Side-chain requirements for a minibinder against a LuxR-family regulator

The site on this LuxR-family regulatory protein from Streptomycetaceae posed a problem of mixed chemistry. A helical surface of leucine, alanine and valine lay between a polar loop and a pair of arginines, so a partner had to accommodate hydrocarbon, hydrogen-bonding groups and positive charge close together. Every structure and binding effect described here was predicted by computation rather than measured.

Target sequence: MESLTPREREVLRCMVAGLGRKAVAERLFLSPHTVRTHMQNVLGKLGVHSTLAAVALARRAGVGPADPGTGPLGRDVVERGSQLAQ

Starting 83-residue minibinder: SPSYNFSPEEVRRLLERAERMSEAQVRRNLDRMFAWLEAKGDVTRRQVEDHIRNLPPARIRREFRDMARVVLEIARADAAAAQ

This is the structural model for those sequences.
Amino acid sequence: MESLTPREREVLRCMVAGLGRKAVAERLFLSPHTVRTHMQNVLGKLGVHSTLAAVALARRAGVGPADPGTGPLGRDVVERGSQLAQ
Amino acid sequence: SPSYNFSPEEVRRLLERAERMSEAQVRRNLDRMFAWLEAKGDVTRRQVEDHIRNLPPARIRREFRDMARVVLEIARADAAAAQ
Repeated sequence: MESLTPREREVLRCMVAGLGRKAVAERLFLSPHTVRTHMQNVLGKLGVHSTLAAVALARRAGVGPADPGTGPLGRDVVERGSQLAQ
Repeated sequence: SPSYNFSPEEVRRLLERAERMSEAQVRRNLDRMFAWLEAKGDVTRRQVEDHIRNLPPARIRREFRDMARVVLEIARADAAAAQ
């Protein structure tokens, strides 16, 4: 698997969790356009043309779904906070 | 109930025959692949339903080739693990 950036990995984990573009944007505090770009980059790096194919490959590579509890008290809040500071 | 035995050989043949299959045959085999992946826990029913809803007819053969490559990879891994 081509190396994904940290943001692309977050987007991929949301995709594995079944989140669509709008839900990913809301969760990661990104615009829908930015999420679309990240999703397109993820698909290209995985060599596929659909989110479903990407999800299946990701799960086989050990990428689990985003934690449903990634809200204010989740473990991702610390990492997400540093990314949001940019 | 979906087939639990997509062998690597079966999937490889489907890929080789993809351009010769009718659109209906491609659709049926694609649906079988979705069901198989769901049964293995690699995708959820909701993900499959949402994907099918948003899959335009013009992209069905490309989607089939994408999914068949993924299924082939999984089938090969499962076969190796069974050794």

Each variant was made from, and compared with, the best binder obtained up to that point, termed the working design. All mutations were in the binder.

(1) Mutating Gly41 to Trp was predicted to make binding much weaker. This loop glycine had formed a backbone hydrogen bond with target Arg59, whereas the variant could not be placed reliably on the target. The loop may have needed glycine's flexibility or lacked room for an indole ring.

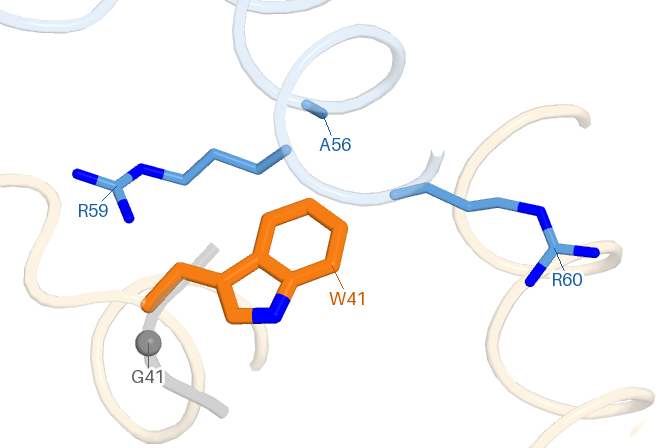
Gly41 to Trp beside target Ala56, Arg59 and Arg60, with the old residue in gray, the new in orange and the target's in blue. The close-ups each come from a single predicted structure, whose polar contacts are dashed; the description keeps to bonds found in a majority of the models.

(2) Changing Gln47 to Arg, in the third helix, lowered the predicted affinity. Glutamine had hydrogen-bonded to the backbone of target Met15 and Val16; arginine kept only the Val16 bond and leaned against target Leu52. The longer, charged side chain probably fitted this recess less well than a neutral amide.

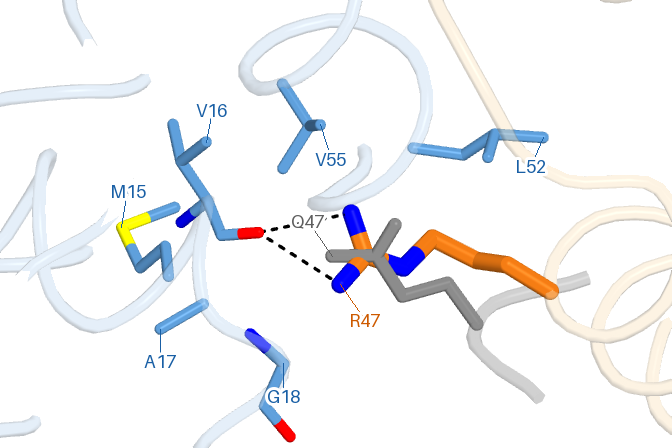
Gln47 to Arg, with target Met15, Val16 and Leu52.

(3) With Asp42 changed to Leu, modelled engagement of the target improved greatly. The loop aspartate had formed a salt bridge with target Arg60, whereas leucine lay across target Ala56, Arg59 and Arg60. Covering the alanine and the arginines' hydrocarbon stems was plausibly worth more than an exposed ion pair. Binder Lys40 also ceased to sit near the like charge of Arg60, although binder Gln47 lost its Met15 bond. This variant became the working design.

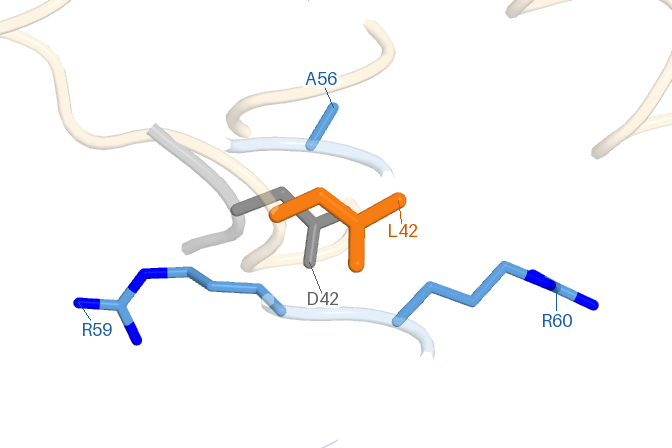
Asp42 to Leu, with target Ala56, Arg59 and Arg60.

(4) Leu42 to Ile likely made a looser binder. Isoleucine still met target Ala56 and Arg59 but no longer Arg60, and a new hydrogen bond from binder Arg69 to the backbone of target Gly47 did not compensate. Since the two residues are isomers, shape appeared to matter as well as hydrophobicity.

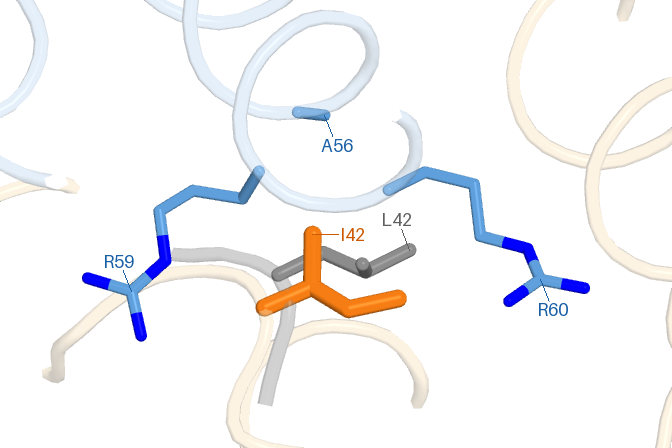
Leu42 to Ile, with target Ala56, Arg59 and Arg60.

(5) Together, Phe34 to Trp, Gln47 to Val and Val70 to Tyr severely compromised predicted affinity. The original residues had contacted target Leu52, the Val16 backbone and Leu57, respectively, but the variant had no dependable bound arrangement. Crowding by the larger rings and loss of the amide were both possible causes.

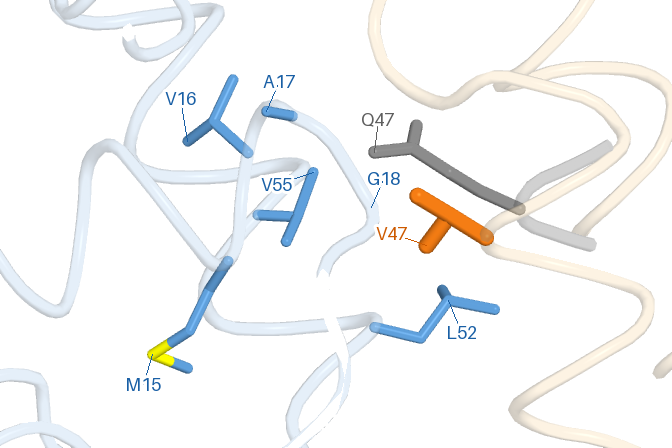
Gln47 to Val, with target Met15, Val16 and Leu52.

(6) The net effect of Leu42 to Asp, Asp66 to Glu and Ala77 to Leu was to reduce computed binding. Asp42 regained its salt bridge with target Arg60 but left Arg59, and binder Lys40 again approached Arg60. In the fourth helix, Glu66 extended aspartate's hydrogen bonding from target His49 to Ser50, while Leu77 found no lasting contact. Given variant 3, the reversal at position 42 was the likeliest cause.

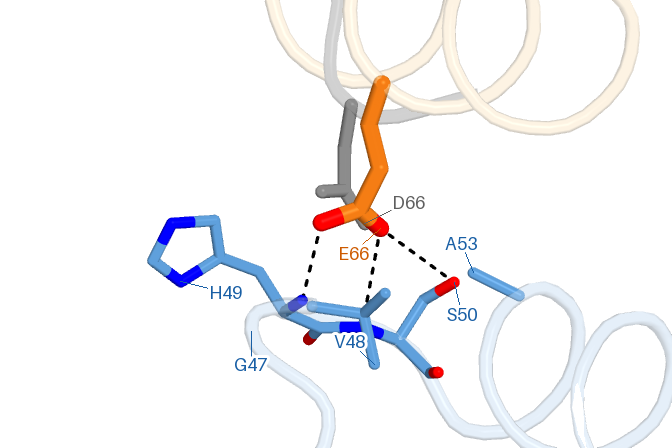
Asp66 to Glu, with target Val48, His49, Ser50 and Ala53.

(7) On its own, Ala77 to Leu was predicted to make binding stronger. Alanine had only grazed target Arg60; leucine rested against it and made a backbone hydrogen bond, while binder Ile74 gained contact with target Ala56. The end of the fourth helix may have settled more closely, though the side chain's own share was uncertain. The mutation was carried forward.

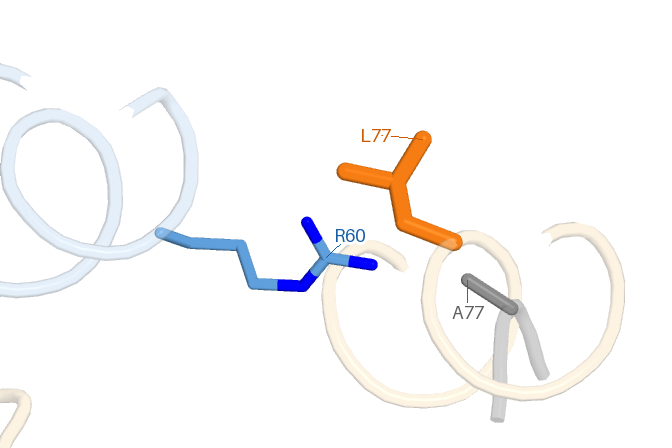
Ala77 to Leu, with target Arg60.

(8) Combining Ser7 to Thr, Glu63 to Asp and Asp66 to Glu raised the predicted affinity. Position 7 stayed out of contact, and Asp63 only brushed target Ser50. Asp66 had merely rested against target His49, whereas Glu66 hydrogen-bonded to the backbone and side chains of His49 and Ser50 and met target Val48 and Ala53. Binder Ile74 lost contact with target Leu57. Glutamate's extra reach offered a plausible explanation, but its effect was not isolated. All three mutations entered the working design.

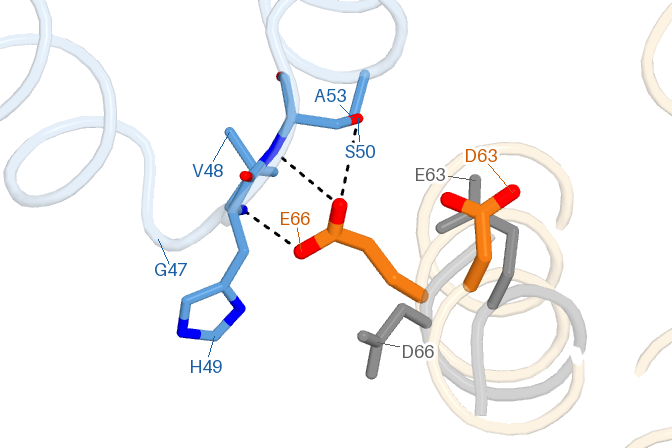
Asp66 to Glu and Glu63 to Asp, with target Val48, His49, Ser50 and Ala53.

(9) With Gln47 to Lys, Glu66 to Tyr and Ile74 to Leu, modelled engagement was greatly reduced, and the binder's position became uncertain. In the working design, Gln47 again bonded to both target Met15 and Val16, Glu66 held the His49 loop, and Ile74 covered Ala56 and Arg60. Replacing both polar anchors may have been too disruptive, though no single mutation could be blamed.

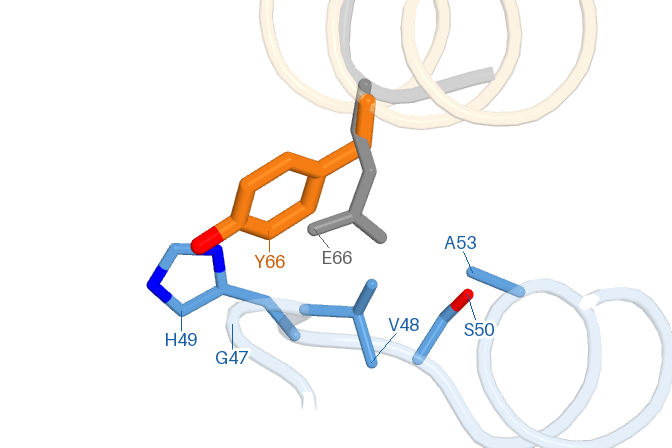
Glu66 to Tyr, with the variant superimposed on the earlier design's pose beside target His49 and Ser50.

(10) Leu42 to Met, Val43 to Ala and Asp78 to Lys likely gave a looser binder. Met42 missed target Arg60, and Ala43 gave up valine's close fit against target Leu52 and Ala56. Lys78 forfeited the salt bridge to Arg60, and binder Leu77 lost its backbone bond there. Binder Glu73 paired with Arg60 instead, apparently without offsetting these losses.

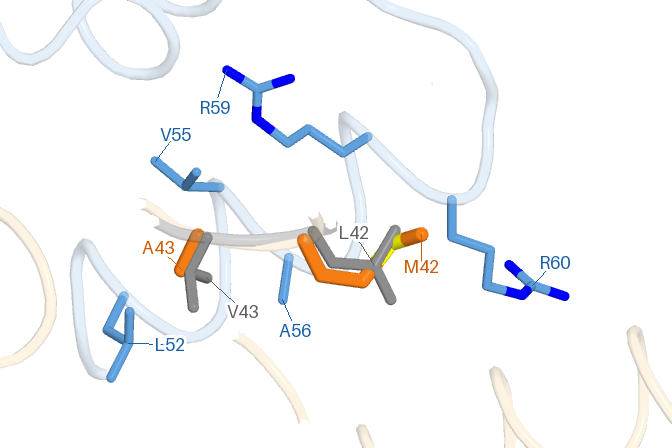
Leu42 to Met and Val43 to Ala, with target Leu52, Ala56, Arg59 and Arg60.

(11) The Leu77 to Gly mutation left predicted affinity about the same. Glycine scarcely reached target Arg60, the backbone bond disappeared, and binder Ile74 left target Ala56. The contacts did not explain this tolerance, which cautioned against attributing the gain in variant 7 to leucine's bulk. The working design retained Leu77.

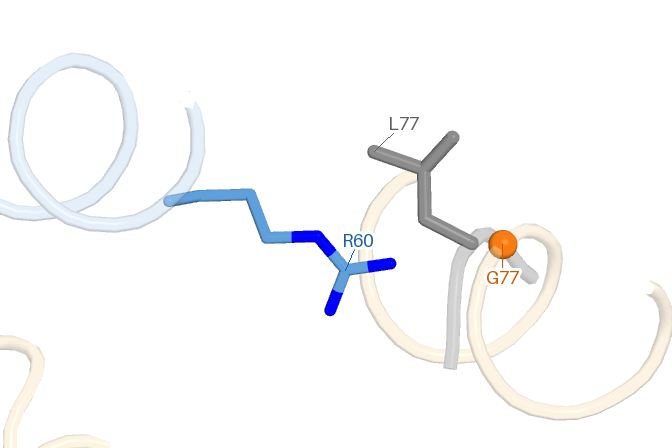
Leu77 to Gly, with target Arg60.

(12) The joint effect of Phe34 to Ala, Val43 to Gly and Val48 to Gly was to reduce computed binding sharply. These binder residues, from the second helix, the loop and the third helix, had surrounded target Leu52; their replacements hardly touched it. Binder Leu37 moved against Leu52, but His51 left it, and Gln47 and Glu66 lost bonds to the target backbone. Stripping this hydrophobic pocket probably unsettled the wider interface.

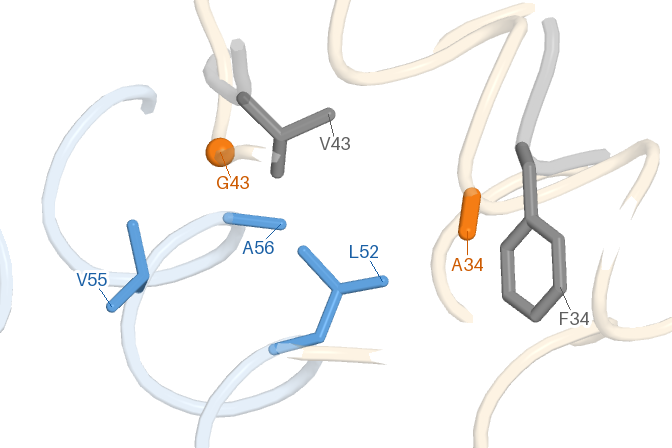
Val43 to Gly and Phe34 to Ala, with target Leu52, Val55 and Ala56.

(13) Gly41 to Ser, Leu42 to Gln and Val43 to Ala were together predicted to make binding much weaker. This loop had covered target Leu52, Ala56, Arg59 and Arg60, mainly through Leu42 and Val43, but the variant yielded no trustworthy placement. A more polar loop presumably suited that surface poorly.

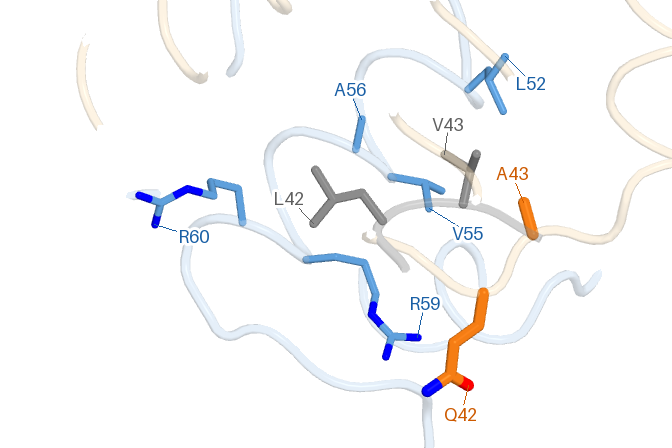
Leu42 to Gln and Val43 to Ala, with the variant superimposed on the earlier design's pose beside target Leu52, Ala56, Arg59 and Arg60.

(14) Changing Gln47 to Tyr greatly lowered the predicted affinity. The ring lay against target Gly18, Thr51 and Val55, but the hydrogen bonds to the Met15 and Val16 backbone were gone. Added surface contact seemed a poor substitute for a well-placed amide.

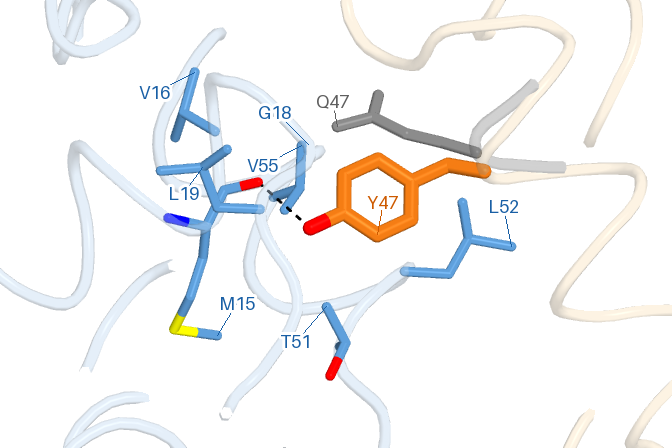
Gln47 to Tyr, with target Met15, Val16, Gly18, Thr51 and Val55.

(15) When Leu42 to Ile was repeated in the current working design, modelled engagement fell steeply. Isoleucine again missed target Arg60. This time binder Leu37 and Val43 also left target Ala56 and Leu77 lost its backbone bond, although binder Arg62 gained contact with target His49. Branching close to the backbone may have shifted the loop and its neighbours.

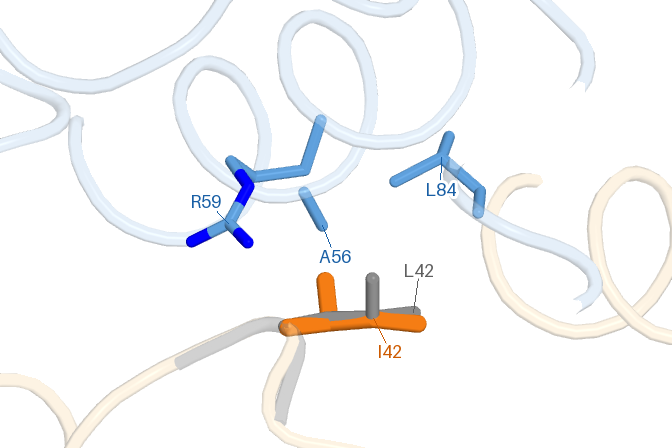
Leu42 to Ile, with the old binder superimposed on the new pose beside target Ala56, Arg59 and Leu84.

(16) Leu37 to Tyr, Gln47 to Asn and Glu66 to Asp likely made a far looser binder. Tyr37 preserved the contact with target Ala56. Asn47, however, only skimmed target Met15 and Val16, and Asp66 retained a hydrogen bond to target His49 but none to Ser50 or the backbone. Both polar side chains, each a methylene shorter, appeared to fall short of their partners.

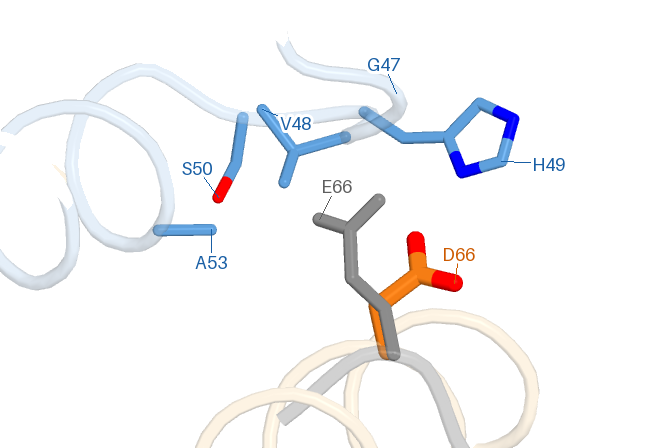
Glu66 to Asp, with target Val48, His49, Ser50 and Ala53.

The best design overall was variant 8, carrying Ser7 to Thr, Asp42 to Leu, Glu63 to Asp, Asp66 to Glu and Ala77 to Leu. Its interface was modelled with confidence, and it was predicted to bind far better than the starting design.

Final sequence: SPSYNFTPEEVRRLLERAERMSEAQVRRNLDRMFAWLEAKGLVTRRQVEDHIRNLPPARIRRDFREMARVVLEIARLDAAAAQ

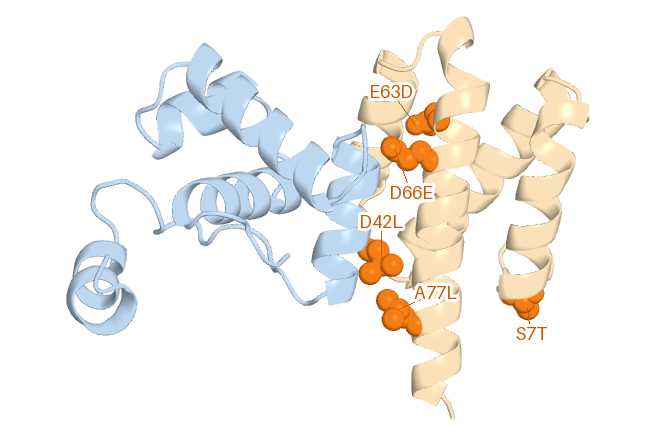
The final complex, with the target in pale blue, the binder in pale orange and side chains differing from the start as orange spheres.

Overall, the predictions favored a hydrophobic centre with polar anchors of the proper length. Binder Phe34, Val43 and Val48 enclosed target Leu52, supported along the same target helix by binder Leu37, Met67, Val70 and Ile74. Binder position 42 was best served by leucine spanning target Ala56, Arg59 and Arg60, with binder Asp78 supplying the countercharge to Arg60. Glutamine was preferred at binder position 47 for the target's Met15 and Val16 backbone and, on less direct evidence, glutamate at 66 for target His49 and Ser50. Position 77 tolerated glycine as well as leucine. The predictions disfavored tryptophan at 41, aspartate or isoleucine at 42, arginine or tyrosine at 47, and combinations that shortened the polar anchors or emptied the pocket around target Leu52.